The target is an SseB protein N-terminal domain-containing protein from Rhodopirellula.

Target sequence: MPADSDLNTNECRTAIQQRDAASLADCLMAHSYVLIHLRDEDDSDELGALTAELDGSPYLVAFTGQSSAAEFVELRADLFGDDEVGGFIVDGETLLDYIAEGYGLLLNADLKSMCRVDSELVSDVLDELNLD

Starting nanobody binder, numbered sequentially: QVQLQESGGGLVQPGGSLRLSCSASGSTSNIFAMGWYRQALGKQRELVANILNSGGTNYIDSVKGRFTISRDNAKNMVYLQMNSLKPEDTAVYFCNALSVTSYGEIRFRNYWGQGTQVTVSS

The predicted pose of the binder on its target:
């Protein structure tokens, strides 16, 4: 696995602050991400990606690398206990496909490198890329 | 598999100090982070501090400035120096380790020690 890089979040952070959908689309499409999924033992046919709610709005949680995801899983061991937690790597296009309608994107949740993309800006990014 | 063993707990007066130690054994090459959680009677287990392989540390606000986590990678040991102890620090302290493996899919797993009692009482 490639090592984590803070460069990805700096570029995305600037685009997010400026609400620059074109620059954000370029940033997101240039990198890979780790999604966390939890297996529901009662519903073993389904794997869901981790989401969070901030200020009443839902977000897909994603990490800019394996190390960032690992830091989160250990930091939030209260959520995971001793369960095995799965992670999978997606490119930027696949990441965007995972964002449900009305959801934002939360990169590097609970870490110093955290970036929040609200649902409106996610929608603008999808428009830039001609993705439905 | 990773096995964790804590030591160094005990009874101490308010304002006193204790140093907790945790040794890791087993499949330790995959350990990404180690840390300490605590659970007071009738409460949920809470993070106290952790340390990453990179040396990065995190502390909860209530212990910041009083507790110091450190790690000796050569010995697979993690330590929690607890100074200026208060009655509210009374809890069972659990060593924690996060293992990361990548055989196709990435797998994360937290391992836990059996716990060591810390009691702060006059």
């Amino acid at each position: 696995m490639p090592a984590d890089s803070d460069l990805n979040t700096n570029e995305c952070r600037t685009a997010i602050q400026q609400r620059d959908a074109a620059s954000l689309a370029d940033c997101l499409m240039a990198h890979s991400y780790v999604l966390i999924h939890l297996r529901d033992e009662d519903d073993s046919d389904e794997l869901g990606a981790l989401t969070a709610e901030l200020d009443g709005s839902p977000y897909l949680v994603a990490f800019t690398g394996q190390s960032s995801a690992a830091e989160f899983v250990e930091l939030r061991a209260d959520l995971f206990g001793d369960d095995e937690v799965g992670g999978f790597i997606v490119d930027g296009e696949t990441l965007l496909d995972y964002i449900a309608e009305g959801y934002g994107l939360l990169l590097n949740a609970d870490l110093k490198s955290m970036c929040r993309v609200d649902s409106e800006l996610v929608s603008d990014v999808l428009d830039e890329l001609n993705l439905d | 598999q990773v096995q964790l063993q804590e030591s160094g707990g005990g009874l101490v007066q308010p304002g006193g100090s204790l140093r907790l130690s945790c040794s890791a054994s087993g499949s330790t090459s995959n350990i990404f982070a180690m840390g300490w959680y605590r659970q007071a009677l009738g409460k949920q287990r809470e993070l106290v501090a952790n340390i990453l392989n990179s040396g990065g540390t995190n502390y909860i606000d209530s212990v910041k400035g009083r507790f110091t986590i450190s790690r000796d990678n050569a010995k697979n040991m993690v330590y929690l120096q607890m100074n200026s102890l208060k009655p509210e620090d009374t809890a069972v302290y659990f060593c924690n380790a996060l293992s990361v493996t990548s055989y196709g899919e990435i797998r994360f797993r937290n391992y836990w020690g059996q716990g060591t009692q810390v009691t702060v009482s006059s």

All structures and binding effects described here are predicted by computer rather than measured in a laboratory.

## Mutant 1

In the binder, CDR1 Gly35 grazes target Glu74, and CDR2 Leu52 rests against target Glu71. CDR3 Ile106 contacts target Val34, Gln66, Gly87 and Ile89, while Arg107 forms a salt bridge with target Glu84. How does p.Gly35Leu+p.Leu52Ile+p.Ile106Leu+p.Arg107Lys affect binding?

Result: Predicted binding is greatly reduced. The binder docks differently, with Leu106 against target Ala49, Leu60 and Tyr98, and Lys107 paired with target Asp40. No single replacement can be blamed.

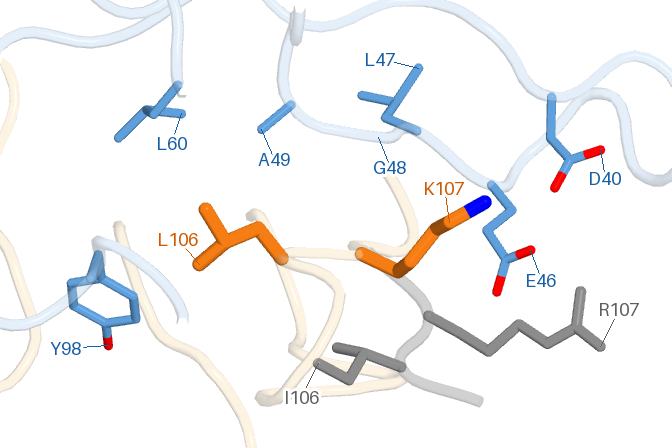
p.Ile106Leu+p.Arg107Lys near target Asp40, Ala49, Leu60 and Tyr98, with the old binder laid onto the new pose (old side chains gray, new orange, target blue). These views use one predicted model apiece and draw its polar contacts as dashes; the text follows the consensus of the predictions, so the two can differ.

## Mutant 2

Binder Phe32, in CDR1, lies against target Ser67, Ala70 and Glu71, and CDR3 Arg109 hydrogen-bonds to the target's Asp82 backbone. Would p.Phe32Tyr+p.Arg109Met bind any differently from the starting design?

Result: Yes, far more weakly, by prediction. No reliable binding position emerges, so contacts cannot explain the loss.

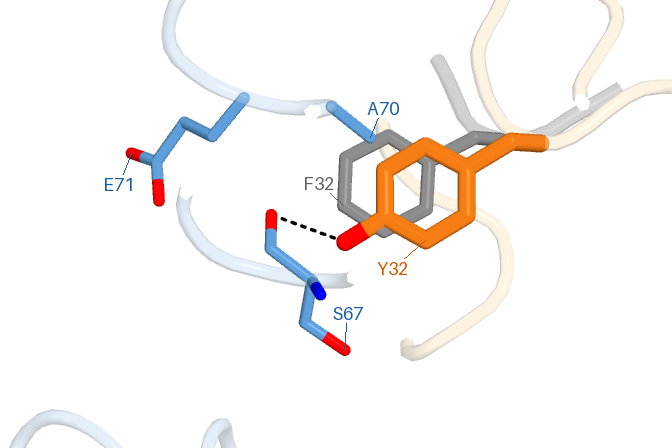
p.Phe32Tyr with target Ser67, Ala70 and Glu71.

## Mutant 3

Binder Ala33, in CDR1, touches target Glu74, and CDR3 Val100 touches target Gln66. Is binding gained or reduced with p.Ala33Tyr+p.Val100Trp?

Result: Sharply reduced in the model, with no dependable docking. Either larger side chain might crowd the target's helix.

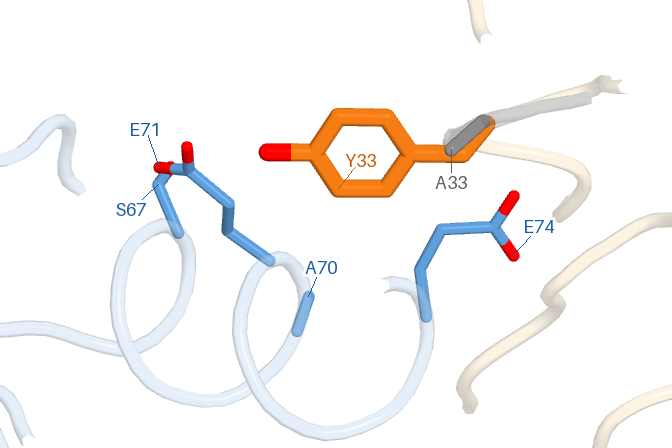
p.Ala33Tyr with target Ser67, Ala70, Glu71 and Glu74.

## Mutant 4

Binder Asn110, in CDR3, hydrogen-bonds to the target's Val73 backbone and touches its Ala77. Should you expect p.Asn110Arg to boost binding?

Result: Yes, a boost is predicted, making this the best design so far. Arg110 keeps the Val73 bond, forms a salt bridge with target Glu74 and bonds backbone to backbone with target Asp83. Positive charge probably suits this acidic surface, although neighbouring contacts also shift.

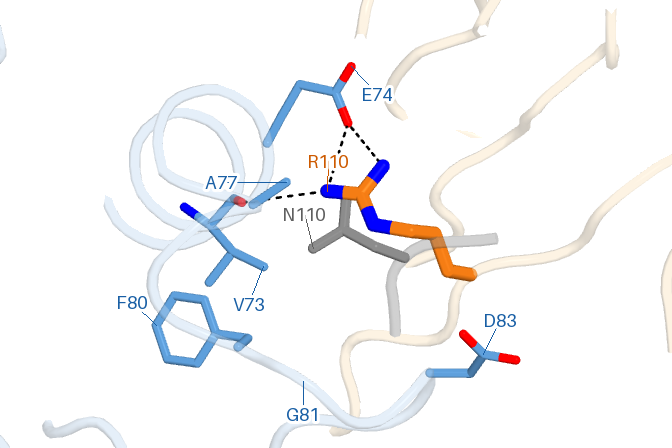
p.Asn110Arg with target Val73, Glu74, Ala77 and Asp83.

## Mutant 5

Binder Leu52 rests against target Glu71. What does p.Leu52Arg mean for binding?

Result: Predicted binding is reduced, so leucine stays. Arg52 forms salt bridges with target Glu71 and Glu74, but binder Arg110 loses its hold on target Asp83. The arginines may compete around Glu74, and exposed salt bridges often barely repay the cost of shedding water.

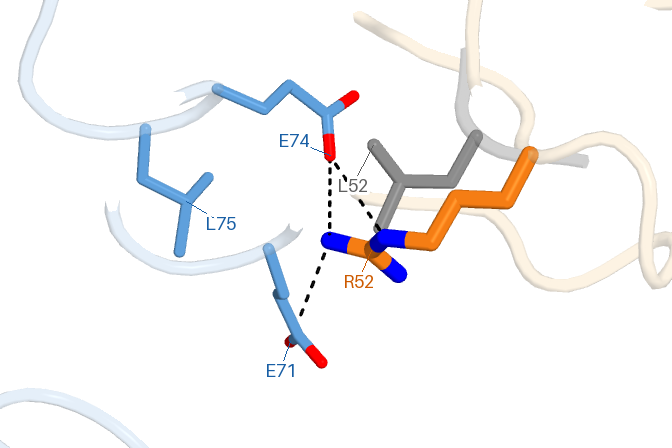
p.Leu52Arg with target Glu71, Glu74 and Leu75.

## Mutant 6

In the binder's CDR3, Glu105 now only brushes target His37 and Gly87, while Arg107 pairs with target Glu84. Would p.Glu105Tyr+p.Arg107Tyr bind any differently from the best design so far?

Result: Yes, it is predicted to bind more strongly, and both replacements are kept. Tyr105 hydrogen-bonds to target His37 and lies along the strand from Gly86 to Phe88. Tyr107 touches target Glu84 without the salt bridge. Broader aromatic contact plausibly helps, but neither replacement is tested alone.

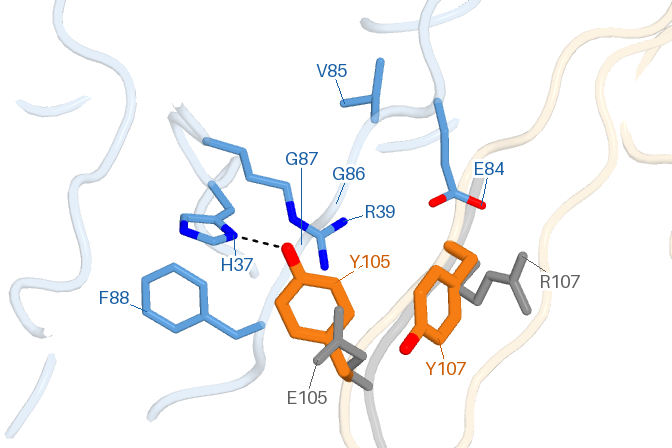
p.Glu105Tyr+p.Arg107Tyr with target His37 and Glu84 through Phe88.

## Mutant 7

Binder Phe32 covers Ser67, Ala70 and Glu71 on the target's helix. Is binding gained or reduced with p.Phe32Asn?

Result: Reduced, according to the prediction. Asn32 reaches only target Ala70, and binder Arg110 loses its salt bridge with target Glu74. New hydrogen bonds elsewhere apparently cannot make up for the ring's coverage.

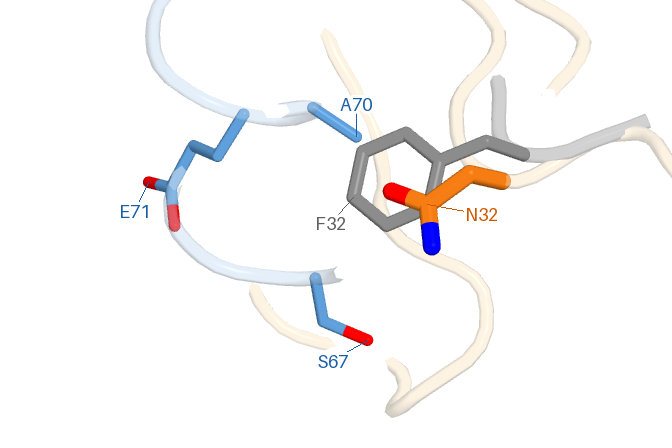
p.Phe32Asn with target Ser67, Ala70 and Glu71.

## Mutant 8

In the binder's CDR3, Ser102 skims target Gln66. Ile106 nestles among target Val34, Gln66, Gly87 and Ile89, bonding backbone to backbone with Gly87. Should you expect p.Ser102Tyr+p.Ile106Ser to boost binding?

Result: No, expect a steep decline. Tyr102 reaches target Ile89. Ser106 keeps the backbone bond and hydrogen-bonds to target Gln66, but no longer contacts Val34 or Ile89. Uncovering that hydrophobic patch is a likely cost, though Tyr102 may contribute.

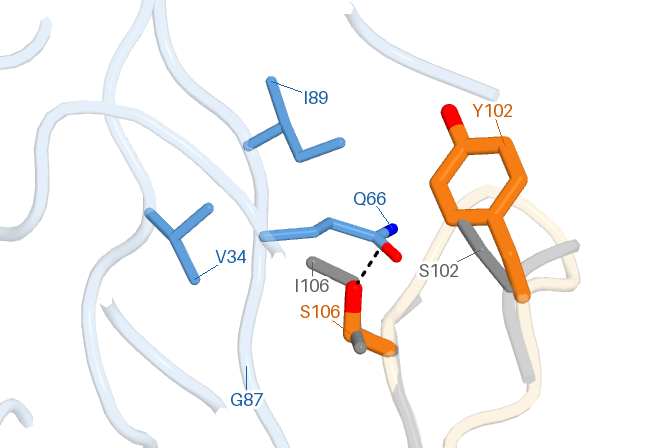
p.Ser102Tyr+p.Ile106Ser with target Val34, Gln66, Gly87 and Ile89.

## Mutant 9

Binder Leu52 touches target Glu71. In CDR3, Asn96 grazes target Glu74, Tyr103 has no lasting contact, and Arg109 now pairs with target Glu84. How does p.Leu52Tyr+p.Asn96Ser+p.Tyr103Asp+p.Arg109Ile affect binding?

Result: Predicted binding is enhanced, and this becomes the best design so far. Tyr52 spans target Glu71 and Glu74, while the other new residues make no consistent target contact. The Glu84 salt bridge disappears, and binder Arg110 gains contact with target Ala77. The ring may help by covering the glutamates' carbon chains, but its share is not isolated.

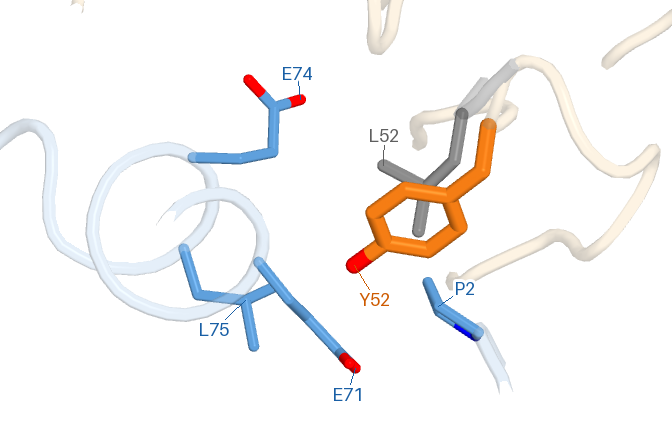
p.Leu52Tyr with target Glu71, Glu74 and Leu75.

## Mutant 10

Binder Ala33 sits against target Glu74. Would p.Ala33Trp bind any differently from the best design so far?

Result: Yes, far more weakly in the model. Trp33 contacts target Glu71 and hydrogen-bonds to Glu74, but binder Phe32 loses target Glu71, and framework Tyr37 loses target Ala77. The bulky ring seems to displace its neighbours.

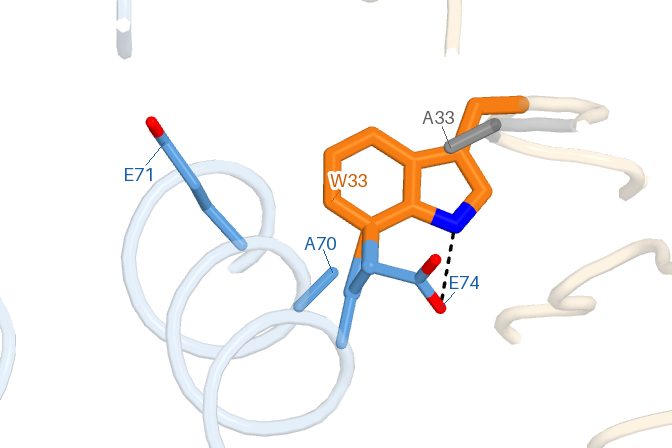
p.Ala33Trp with target Ala70, Glu71 and Glu74.

## Mutant 11

Binder Tyr105 contacts target His37 and Gly86 through Phe88. CDR3 Phe108 sits between the target's helix (Ala69, Ala70, Val73) and strand (Val85, Gly86), bonding backbone to backbone with Val85. Is binding gained or reduced with p.Tyr105Ser+p.Phe108Leu?

Result: Predicted binding is greatly reduced, and the binder's placement becomes uncertain. Removing both rings probably strips away much of the packing, though their separate roles are unresolved.

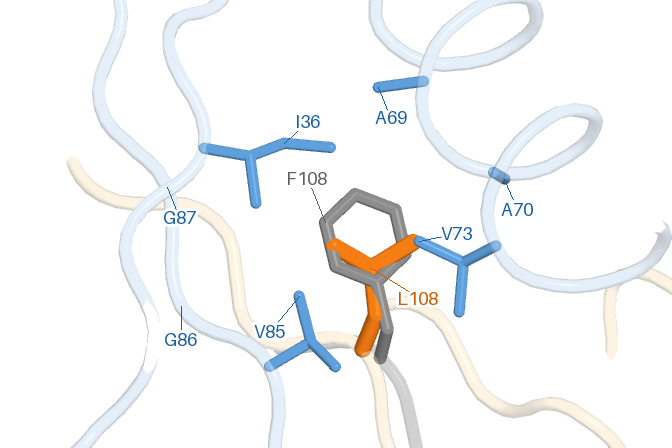
p.Phe108Leu with target Ala69, Ala70, Val73, Val85 and Gly86.

## Mutant 12

Binder Asn50, in CDR2, touches target Glu74 and hydrogen-bonds to it. Should you expect p.Asn50Tyr to boost binding?

Result: No, a large decline is predicted. Tyr50 still touches Glu74, but the hydrogen bond is gone. The short amide is probably better sized to donate that bond.

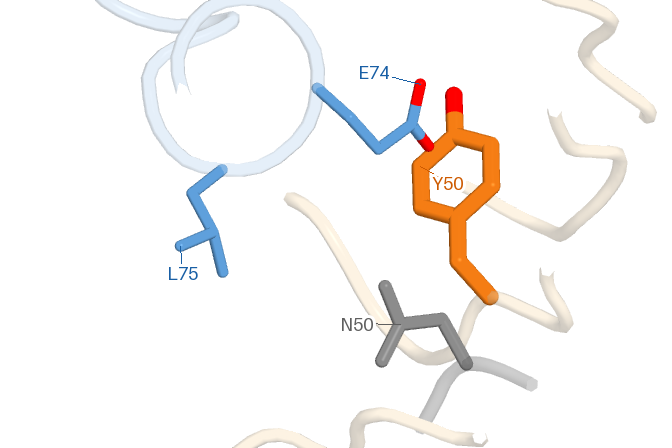
p.Asn50Tyr with target Glu74 and Leu75.

## Mutant 13

Binder Phe32 covers target Ser67, Ala70 and Glu71, and CDR2 Asn58 brushes target Leu75. In CDR3, Leu98 meets target Val73 and Glu74, and Val100 meets target Gln66. What does p.Phe32Gly+p.Asn58Asp+p.Leu98Phe+p.Val100Met mean for binding?

Result: Predicted binding is much reduced, with no trustworthy arrangement of the complex. Losing the Phe32 ring may contribute, as mutant 7 suggests, but the other replacements could matter too.

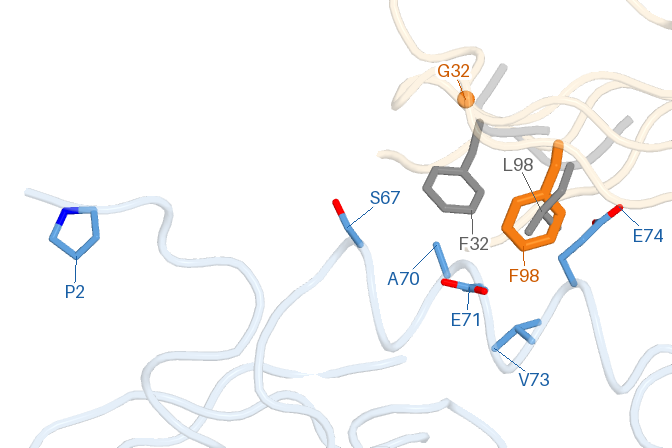
p.Phe32Gly+p.Leu98Phe with target Ser67, Ala70, Glu71, Val73 and Glu74.

## Mutant 14

Binder Ala33 touches target Glu74, and CDR3 Gly104 skims target Ile89. Would p.Ala33Val+p.Gly104Met bind any differently from the best design so far?

Result: Yes, it is expected to bind much more weakly. Val33 still touches Glu74, while Met104 finds no stable contact. Binder Asn50 loses its packing against target Glu74, and binder Tyr105 its bond to target His37. Crowding at position 33 or lost glycine flexibility could be responsible.

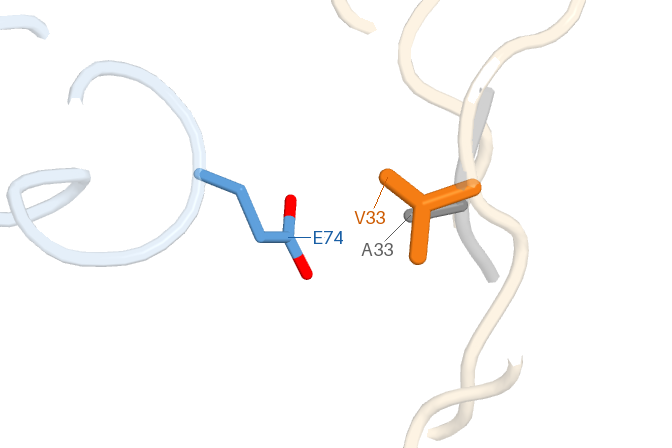
p.Ala33Val with target Glu74.

## Mutant 15

Binder Gly56, in CDR2, has no persistent contact with the target. Is binding gained or reduced with p.Gly56Ala?

Result: Neither; predicted binding is about the same, and glycine stays. Ala56 also makes no lasting contact, which probably explains the indifference.

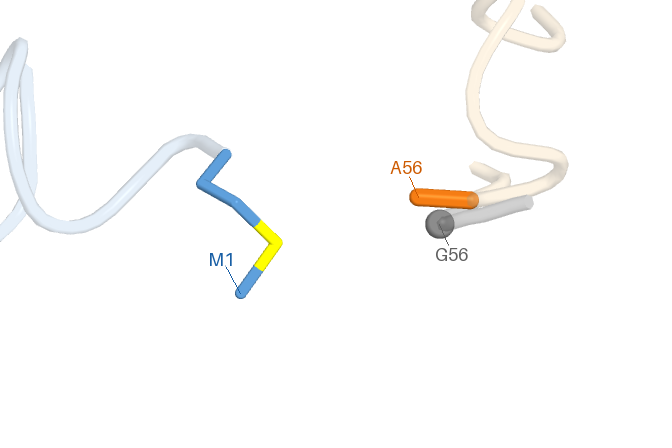
p.Gly56Ala with target Met1.

## What this target wants

The best design overall is mutant 9, which carries p.Leu52Tyr+p.Asn96Ser+p.Tyr103Asp+p.Glu105Tyr+p.Arg107Tyr+p.Arg109Ile+p.Asn110Arg. It is predicted to bind far better than the starting design, through a confidently modelled interface.

Final sequence: QVQLQESGGGLVQPGGSLRLSCSASGSTSNIFAMGWYRQALGKQRELVANIYNSGGTNYIDSVKGRFTISRDNAKNMVYLQMNSLKPEDTAVYFCSALSVTSDGYIYFIRYWGQGTQVTVSS

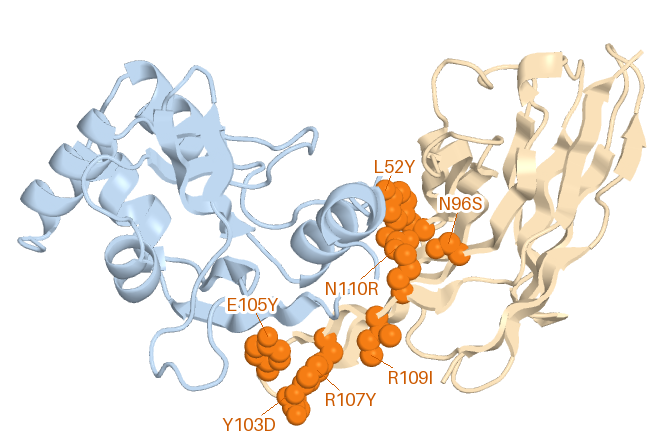
The final complex, with the target pale blue, the binder pale orange and side chains that differ from the start as orange spheres.

Along the target's strand, the predictions favor an aromatic residue at binder position 105 and hydrophobic Ile106 and Phe108, whose backbones pair with target Gly87 and Val85. This evidence comes from combined replacements.

On the target's helix, they favor Phe32 for broad coverage and a close-fitting group around target Glu74: small Ala33, hydrogen-bonding Asn50, positively charged Arg110 and, less certainly, aromatic Tyr52. Binder Tyr37, Leu98 and Val100 complete this face. Salt bridges to target Glu84 appear dispensable.

The predictions argue against bulk at binder positions 33 and 50, arginine at 52, and shrinking the side chains at 32, 105, 106 or 108. An added salt bridge or hydrogen bond is not enough when the surrounding fit suffers.